The target was UDP-N-acetylglucosamine kinase from the Terrabacteria group.

Target sequence: MCLLKQIITHKVLSTFIVYIQADYHQDDFDFALKRTIRSLTRGKETSVNPNAILLGGQSGAGKTTIHRIKQKEFQGNIVIIDGDSYRSLHPNYLALQEEYSKDSVDYTKGFAGKMVEHLVDELSKQGYHLLIEGTLRTAEVRRKTAQLLKSRGYQVSLL

Starting binder: SLTFMEQLQRIWNASVRAYKEERERLRQEAGPGISEEQRVAINAAATAYAAAIFKRGVEELLDSQ

Modelled complex:
């Protein structure tokens, strides 16, 4: 095979590989979700008066400070949903990270976004106190999330 | 007759199907309750399988031009 054909083949093959590696089986998602729910809820109690704190739209300063304040306020009885944490649960995360480094965010962010949606839905049905870190939610997504939580009896705070 | 890009798209689509079918075949062989290590291994094997099919298809297409 001539050099030009080898270069073309390599480039299209690399594109194909990243495309299928970004795909994930529903069972992998369900497994990650179940494991994450178990980890997040360990040692936590539900409440008949649940609170939800939605972080978003603000500058990135002081997230660690807010976590510390809210953990203290709820005496550790609050579930923190950090959307950036769930990219690493993608079944092909290590392969994508090794090959594409910072570009791997583009290939795993859909998985993480879906994880956040399902975590909010599942945990709010049970009544856990929630701190939700929206890393750039549209105004519509933020409004719908607040409405859902209010419909489930949550006191919702927007920071 | 199909253009080069149309032929490439057909190879791509067939190779994606091969990936998903091989991944499902390996999951069925492993049975329920597969571990995280098994999931990683199955995904890697299905990727290598589909990559070989895609690479062969692209090489044959380029040789026919």
């Amino acid at each position: 095979m001539c050099l030009l054909k080898q270069i073309i083949t390599h480039k299209v093959l690399s594109t194909f590989i990243v495309y299928i590696q970004a795909d994930y089986h529903q069972d992998d998602f369900d497994f990650a979700l179940k494991r994450t729910i178990r980890s997040l809820t360990r040692g936590k109690e539900t409440s008949v008066n649940p609170n939800a704190i939605l972080l978003g739209g603000q500058s990135g300063a002081g997230k660690t400070t807010i976590h510390r304040i809210k953990q203290k306020e709820f005496q550790g009885n609050i579930v923190i949903i950090d959307g950036d944490s769930y990219r690493s649960l993608h079944p092909n995360y290590l392969a994508l990270q090794e090959e594409y480094s910072k570009d791997s965010v583009d290939y795993t962010k859909g998985f993480a976004g879906k994880m956040v949606e399902h975590l909010v839905d599942e945990l709010s049905k049970q009544g856990y106190h929630l701190l939700i870190e929206g890393t750039l939610r549209t105004a519509e997504v933020r409004r719908k999330t607040a409405q859902l939580l209010k419909s489930r009896g949550y006191q919702v705070s927007l920071l | 007759s199909l253009t080069f890009m149309e032929q490439l798209q057909r190879i791509w689509n067939a190779s994606v199907r091969a990936y998903k079918e091989e991944r499902e075949r390996l999951r069925q062989e492993a049975g329920p309750g597969i571990s995280e290590e098994q999931r990683v291994a199955i995904n890697a094997a299905a990727t290598a399988y589909a990559a070989a099919i895609f690479k062969r298809g692209v090489e044959e297409l380029l040789d026919s031009q």

Every structure and outcome here was computed, and nothing said about binding rests on a measurement.

## Candidate 1: W12F, V16A, Y19F

Together, W12F, V16A and Y19F were expected to make little difference. On the binder's first helix, F12 still lay against target F16 and Y19 but lost the tryptophan's reach to T15. A16 only grazed the target, while binder F19 kept the tyrosine's contact with target I20. This hydrophobic patch seemed to tolerate smaller side chains, and the starting binder remained the working design.

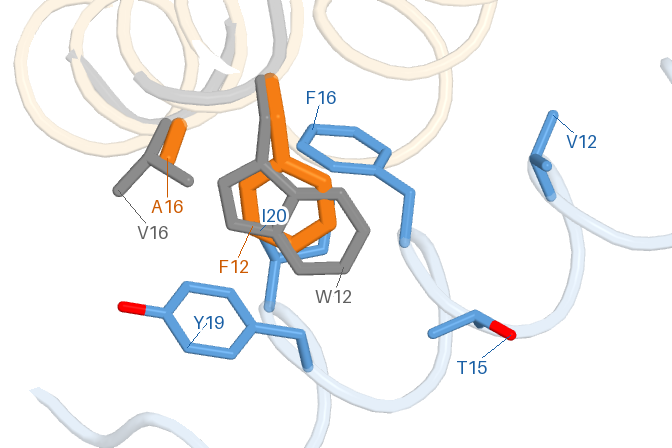
W12F and V16A beside target V12, T15, F16, Y19 and I20, with old side chains in gray, new ones in orange and target residues in blue. Each close-up shows one of several predicted models, with close polar atoms joined by dashes; the discussion ignores those that don't recur across predictions.

## Candidate 2: V16H

V16H was expected neither to help nor to hurt. The valine had rested against target Y19, and the larger, more polar histidine reached I20 as well. The site apparently had room for a ring without rewarding it, and the valine stayed.

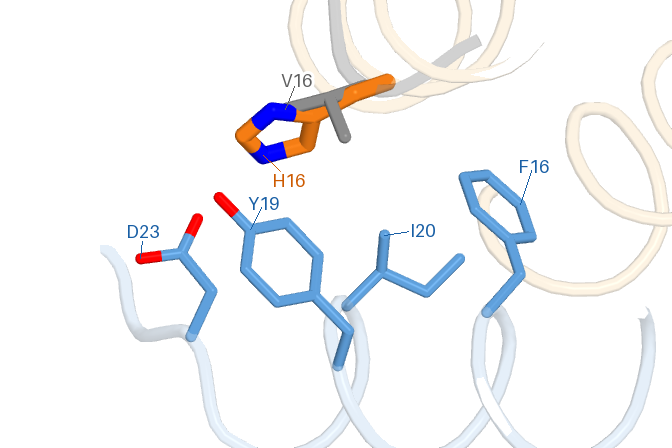
V16H with target F16, Y19, I20 and D23.

## Candidate 3: E59L

No real change was expected from E59L. On the binder's second helix, the glutamate had only brushed target T9, whereas leucine settled against it. One small contact at the margin was probably too little to matter, and it was not kept.

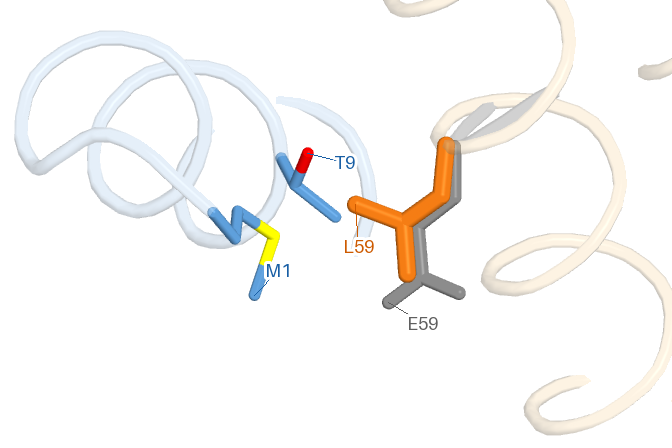
E59L with target M1 and T9.

## Candidate 4: K55E, L62Y

The pair K55E and L62Y was expected to be neutral. Glutamate lay against target L13 as lysine had, suggesting that this contact used the side chain's carbon stem rather than its charge. Y62 still covered target K5 and I8, but the backbone hydrogen bond to K5 disappeared, as did the contact between binder V58 and target V12. Neither replacement was adopted.

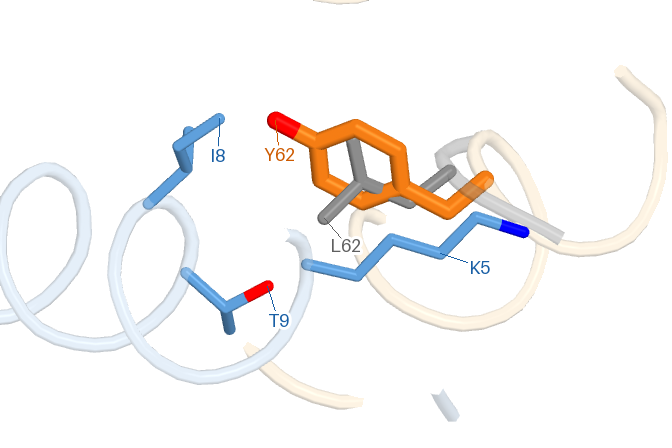
L62Y with target K5, I8 and T9.

## Candidate 5: Y19L, E24M

With Y19L and E24M, predicted binding stayed about level. Leucine took over the tyrosine's contact with target I20, so that contact did not require a ring. Methionine gave up the glutamate's hydrogen bond to target H25 and found no lasting partner, suggesting that the bond was dispensable. The working design was unchanged.

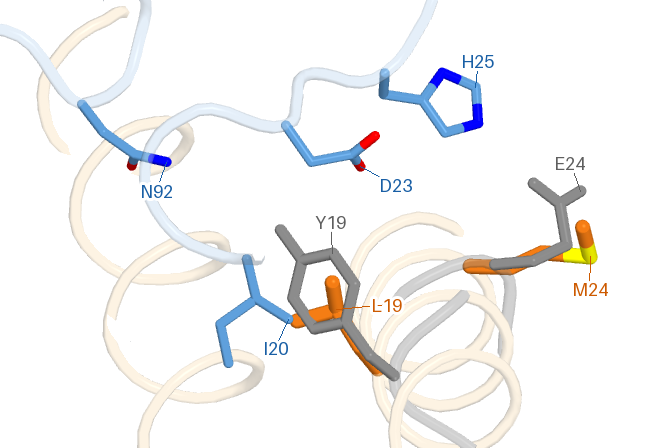
Y19L and E24M with target I20, D23, H25 and N92.

## Candidate 6: K55Y, E59K

Combining K55Y with E59K was expected to have little effect. The tyrosine lay against target T9 instead of L13, and K59 lost the glutamate's faint touch on T9. Binder V58 also parted from target V12, and L62 from I8. These contacts seemed able to rearrange cheaply, but the pair was left behind.

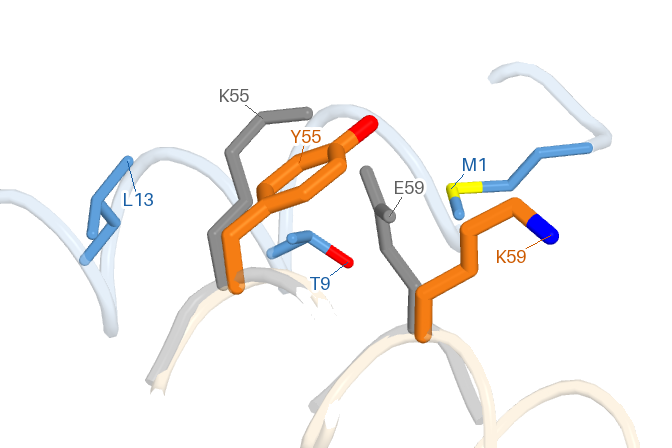
K55Y and E59K with target M1, T9 and L13.

## Candidate 7: Y19D, A51S, L62I

Y19D, A51S and L62I were jointly expected to leave binding much as it was. Even aspartate kept the contact with target I20, while serine traded the alanine's contact with I17 for several glancing ones. I62 covered target K5 and I8 without the backbone hydrogen bond, and binder E59 picked up K5. Binder R23 lost its salt bridge to target D23, and E24 its bond to H25. The contacts did not explain why these losses cost so little, and nothing was carried forward.

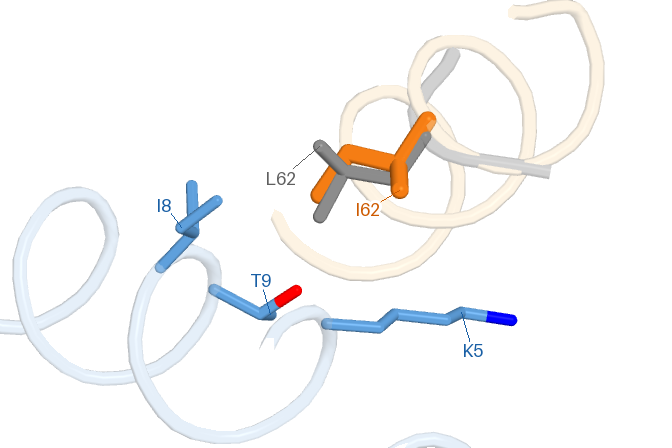
L62I with target K5, I8 and T9.

## Candidate 8: E36N, F54Y

Neither gain nor loss was expected from E36N with F54Y. Binder position 36 had no consistent partner in either form. Y54 sat among target V12, L13 and F16 just as phenylalanine had, so the ring presumably did the work and the hydroxyl was merely accommodated. Both were set aside.

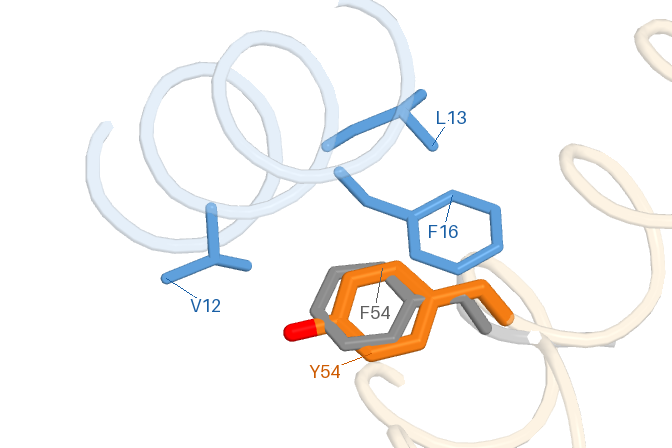
F54Y with target V12, L13 and F16.

## Candidate 9: R27L, N43P, L62A

The combination of R27L, N43P and L62A was expected to hurt. Leucine lost the arginine's contact with target H25 and its salt bridge to D28. Binder R23 switched from target D23 to D28, and E24 let go of H25. A62 was too short to cover target K5 and I8 and lost the backbone hydrogen bond, while binder V58 left V12. Proline, which only skimmed target P91 and N92, may also have strained the second helix. Any of the three could have contributed, and all were discarded.

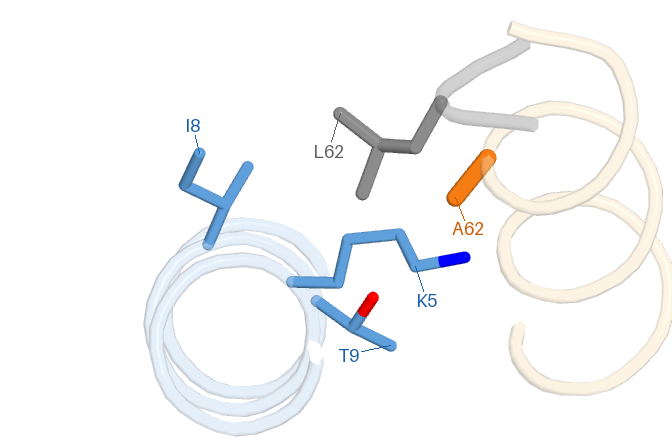
L62A with target K5, I8 and T9.

## Candidate 10: A50G

On its own, A50G was expected to help. The alanine's methyl group on the second helix had pressed against target F16, which glycine scarcely reached, and binder Y19 gained a hydrogen bond to the backbone of target I20. Glycine usually destabilizes a helix, but removing the methyl may have let the binder settle better around the target's ring. This became the working design.

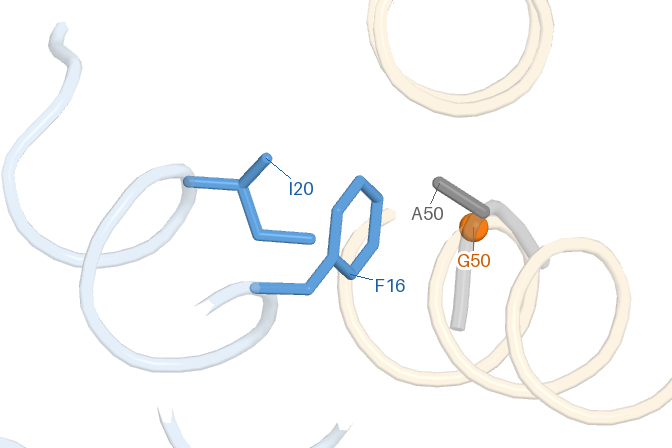
A50G with target F16 and I20.

## Candidate 11: Y19T, E24Q, F54I

Y19T, E24Q and F54I were expected to make no appreciable difference. Threonine stayed against target I20 but lost the backbone hydrogen bond and the contact with D23. Glutamine preserved the bond to target H25, which evidently needed no charge. I54 held target V12 and F16 but not L13, so an aliphatic side chain seemed serviceable there. The working design stood.

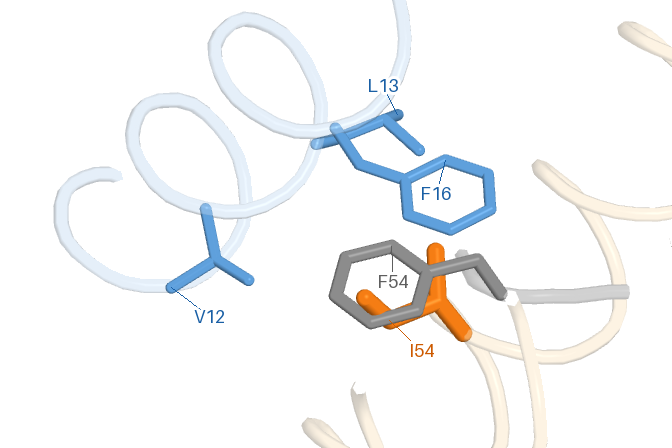
F54I with target V12, L13 and F16.

## Candidate 12: Q9E, Y19F, T47I

Taken together, Q9E, Y19F and T47I were expected to help. Binder position 9 stayed clear of the target. F19 gave up the hydrogen bond but still lay against target I20 and D23, and I47 extended the threonine's contact with I20 to Q21. A more hydrophobic surround for I20 was a plausible cause, though no replacement was tested alone and Y19F had been part of a neutral set in candidate 1. All three entered the working design.

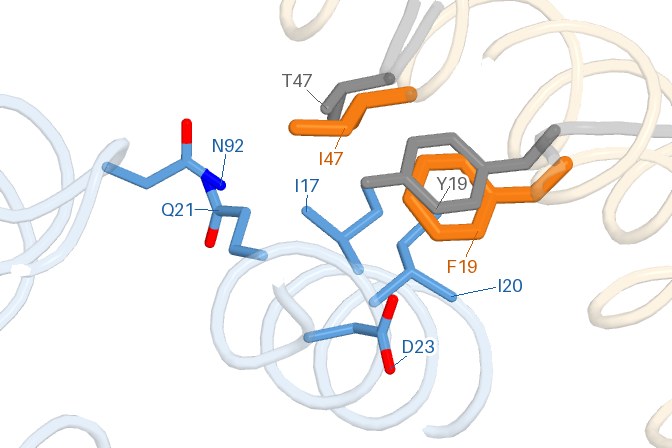
T47I and Y19F with target I17, I20, Q21, D23 and N92.

## Candidate 13: I47Y, E59R

The expected effect of I47Y with E59R was negligible. Tyrosine kept target I20 and Q21 and reached far enough to hydrogen-bond with N92, while arginine lost the glutamate's contact with target M1. Binder F4 gained target K5 and T9, and binder L8 gained T9. Meanwhile binder A51 left I17, and L62 lost I8 and its backbone bond to K5. Gains and losses may have cancelled, and the pair was not retained.

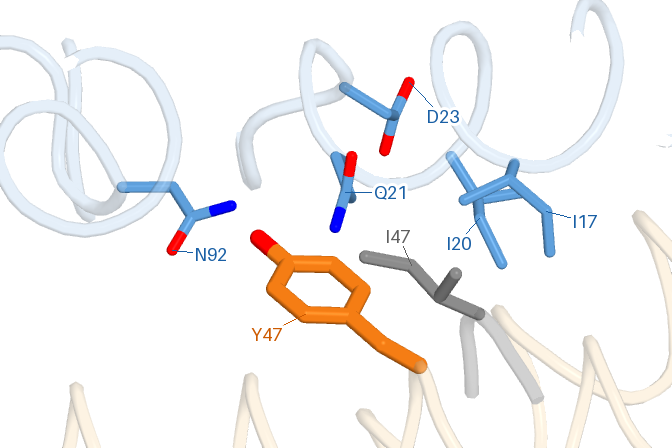
I47Y with target I17, I20, Q21, D23 and N92.

## Candidate 14: D63W

D63W was expected to leave binding essentially unchanged. Near the binder's C-terminus, the aspartate's salt bridge with target K5 gave way to a fleeting touch from tryptophan. Ion pairs at an interface's edge often contribute little because water competes for them, which may have applied here. The aspartate stayed.

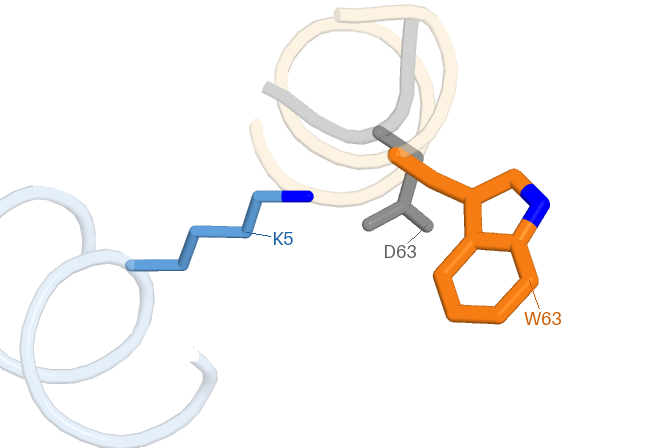
D63W with target K5.

## Candidate 15: K55W, L62T

Pairing K55W with L62T was expected to hurt badly. Tryptophan left target L13 for K5 and I8 and hydrogen-bonded to T9, while threonine lost all the leucine's contacts. Binder V58 came off T9, and the salt bridges from binder R39 to target D28 and from D63 to K5 both broke. Such scattered losses suggested that the binder had shifted. The bulky ring, the shortened side chain at 62 or both could have been responsible, and the pair was dropped.

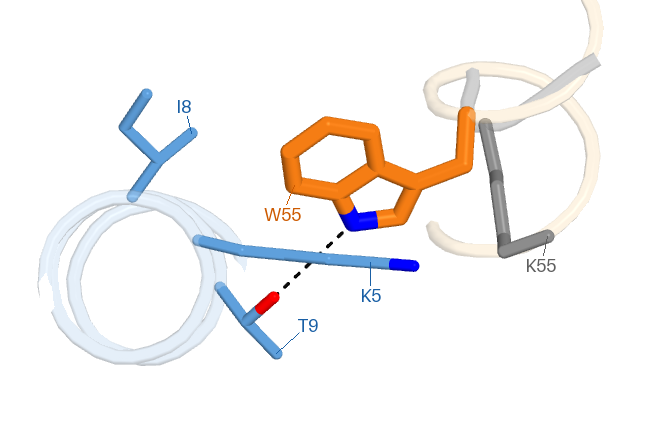
K55W with target K5, I8 and T9, with the old binder superimposed on the new pose.

## Candidate 16: Q7K, N13R

Q7K and N13R were expected to matter little. Neither of these first-helix positions engaged the target before or after, so the added positive charge probably just faced solvent. Neither was taken up.

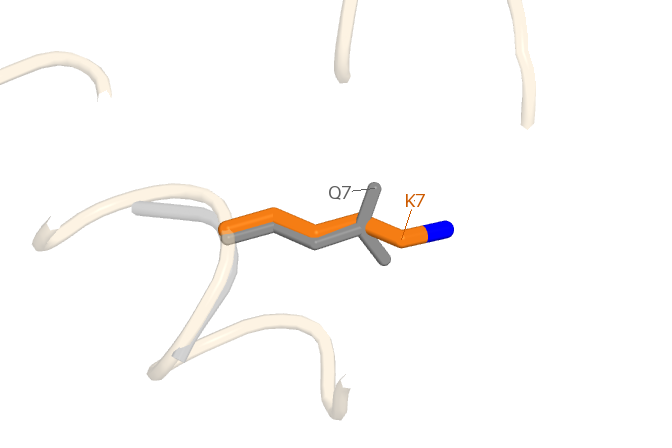
Q7K, with no target residue near enough to be drawn.

## Candidate 17: S15L, I34K

S15L together with I34K was expected to help. Leucine offered target F16 a larger nonpolar surface than serine had, and K34, in the binder's loop, came within glancing reach of target D27 and F31. Binder F4, M5 and W12 gained target K5, I8 and V12 respectively, while A51 left I17 and L62 lost I8 and its backbone bond to K5. Better burial of F16 and attraction to the acidic D27 were both plausible but could not be separated. Both replacements were kept.

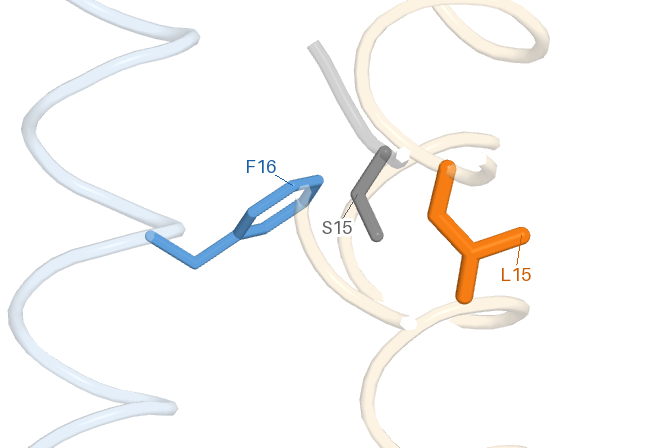
S15L with target F16.

## The final design

Candidate 17 was the best overall, carrying Q9E, S15L, Y19F, I34K, T47I and A50G. It was predicted to bind far better than the starting binder, with a confidently modelled interface.

Final binder: SLTFMEQLERIWNALVRAFKEERERLRQEAGPGKSEEQRVAINAAAIAYGAAIFKRGVEELLDSQ

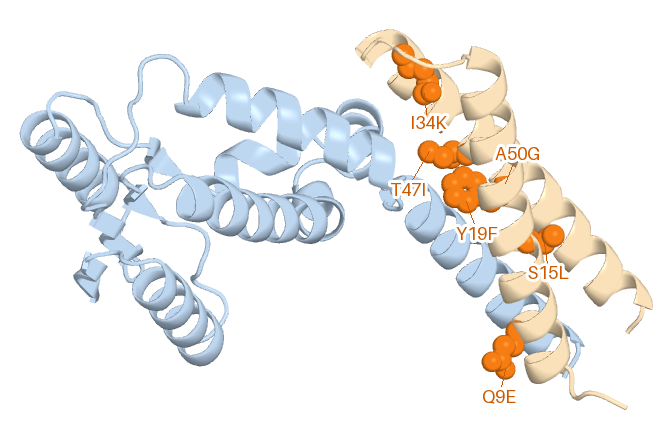
The final complex, with the target in pale blue, the binder in pale orange and side chains that differ from the start as orange spheres.

## What the target wants from a binder

The predictions favored hydrophobic cover for the target's helical face from V12 to I20. Binder W12, L15, V16 and F54 surrounded target F16, with glycine preferred over alanine at position 50, the only gain traced to a single replacement. Binder F19 and I47 flanked target I20. Position 54 accepted aromatic or aliphatic bulk, and positions 16 and 19 were permissive.

At one end, the models paired binder R23, R27 and R39 with the target's acidic D23, D27 and D28, although the bridge from R23 could be spared. At the other, leucine, isoleucine or tyrosine at binder position 62 suited the area around target K5. The predictions argued for caution with short side chains at 62, tryptophan at 55, proline at 43 and removal of R27, each seen only in combinations expected to hurt. Extra contacts at the rim and charge changes away from the interface brought no predicted gain by themselves.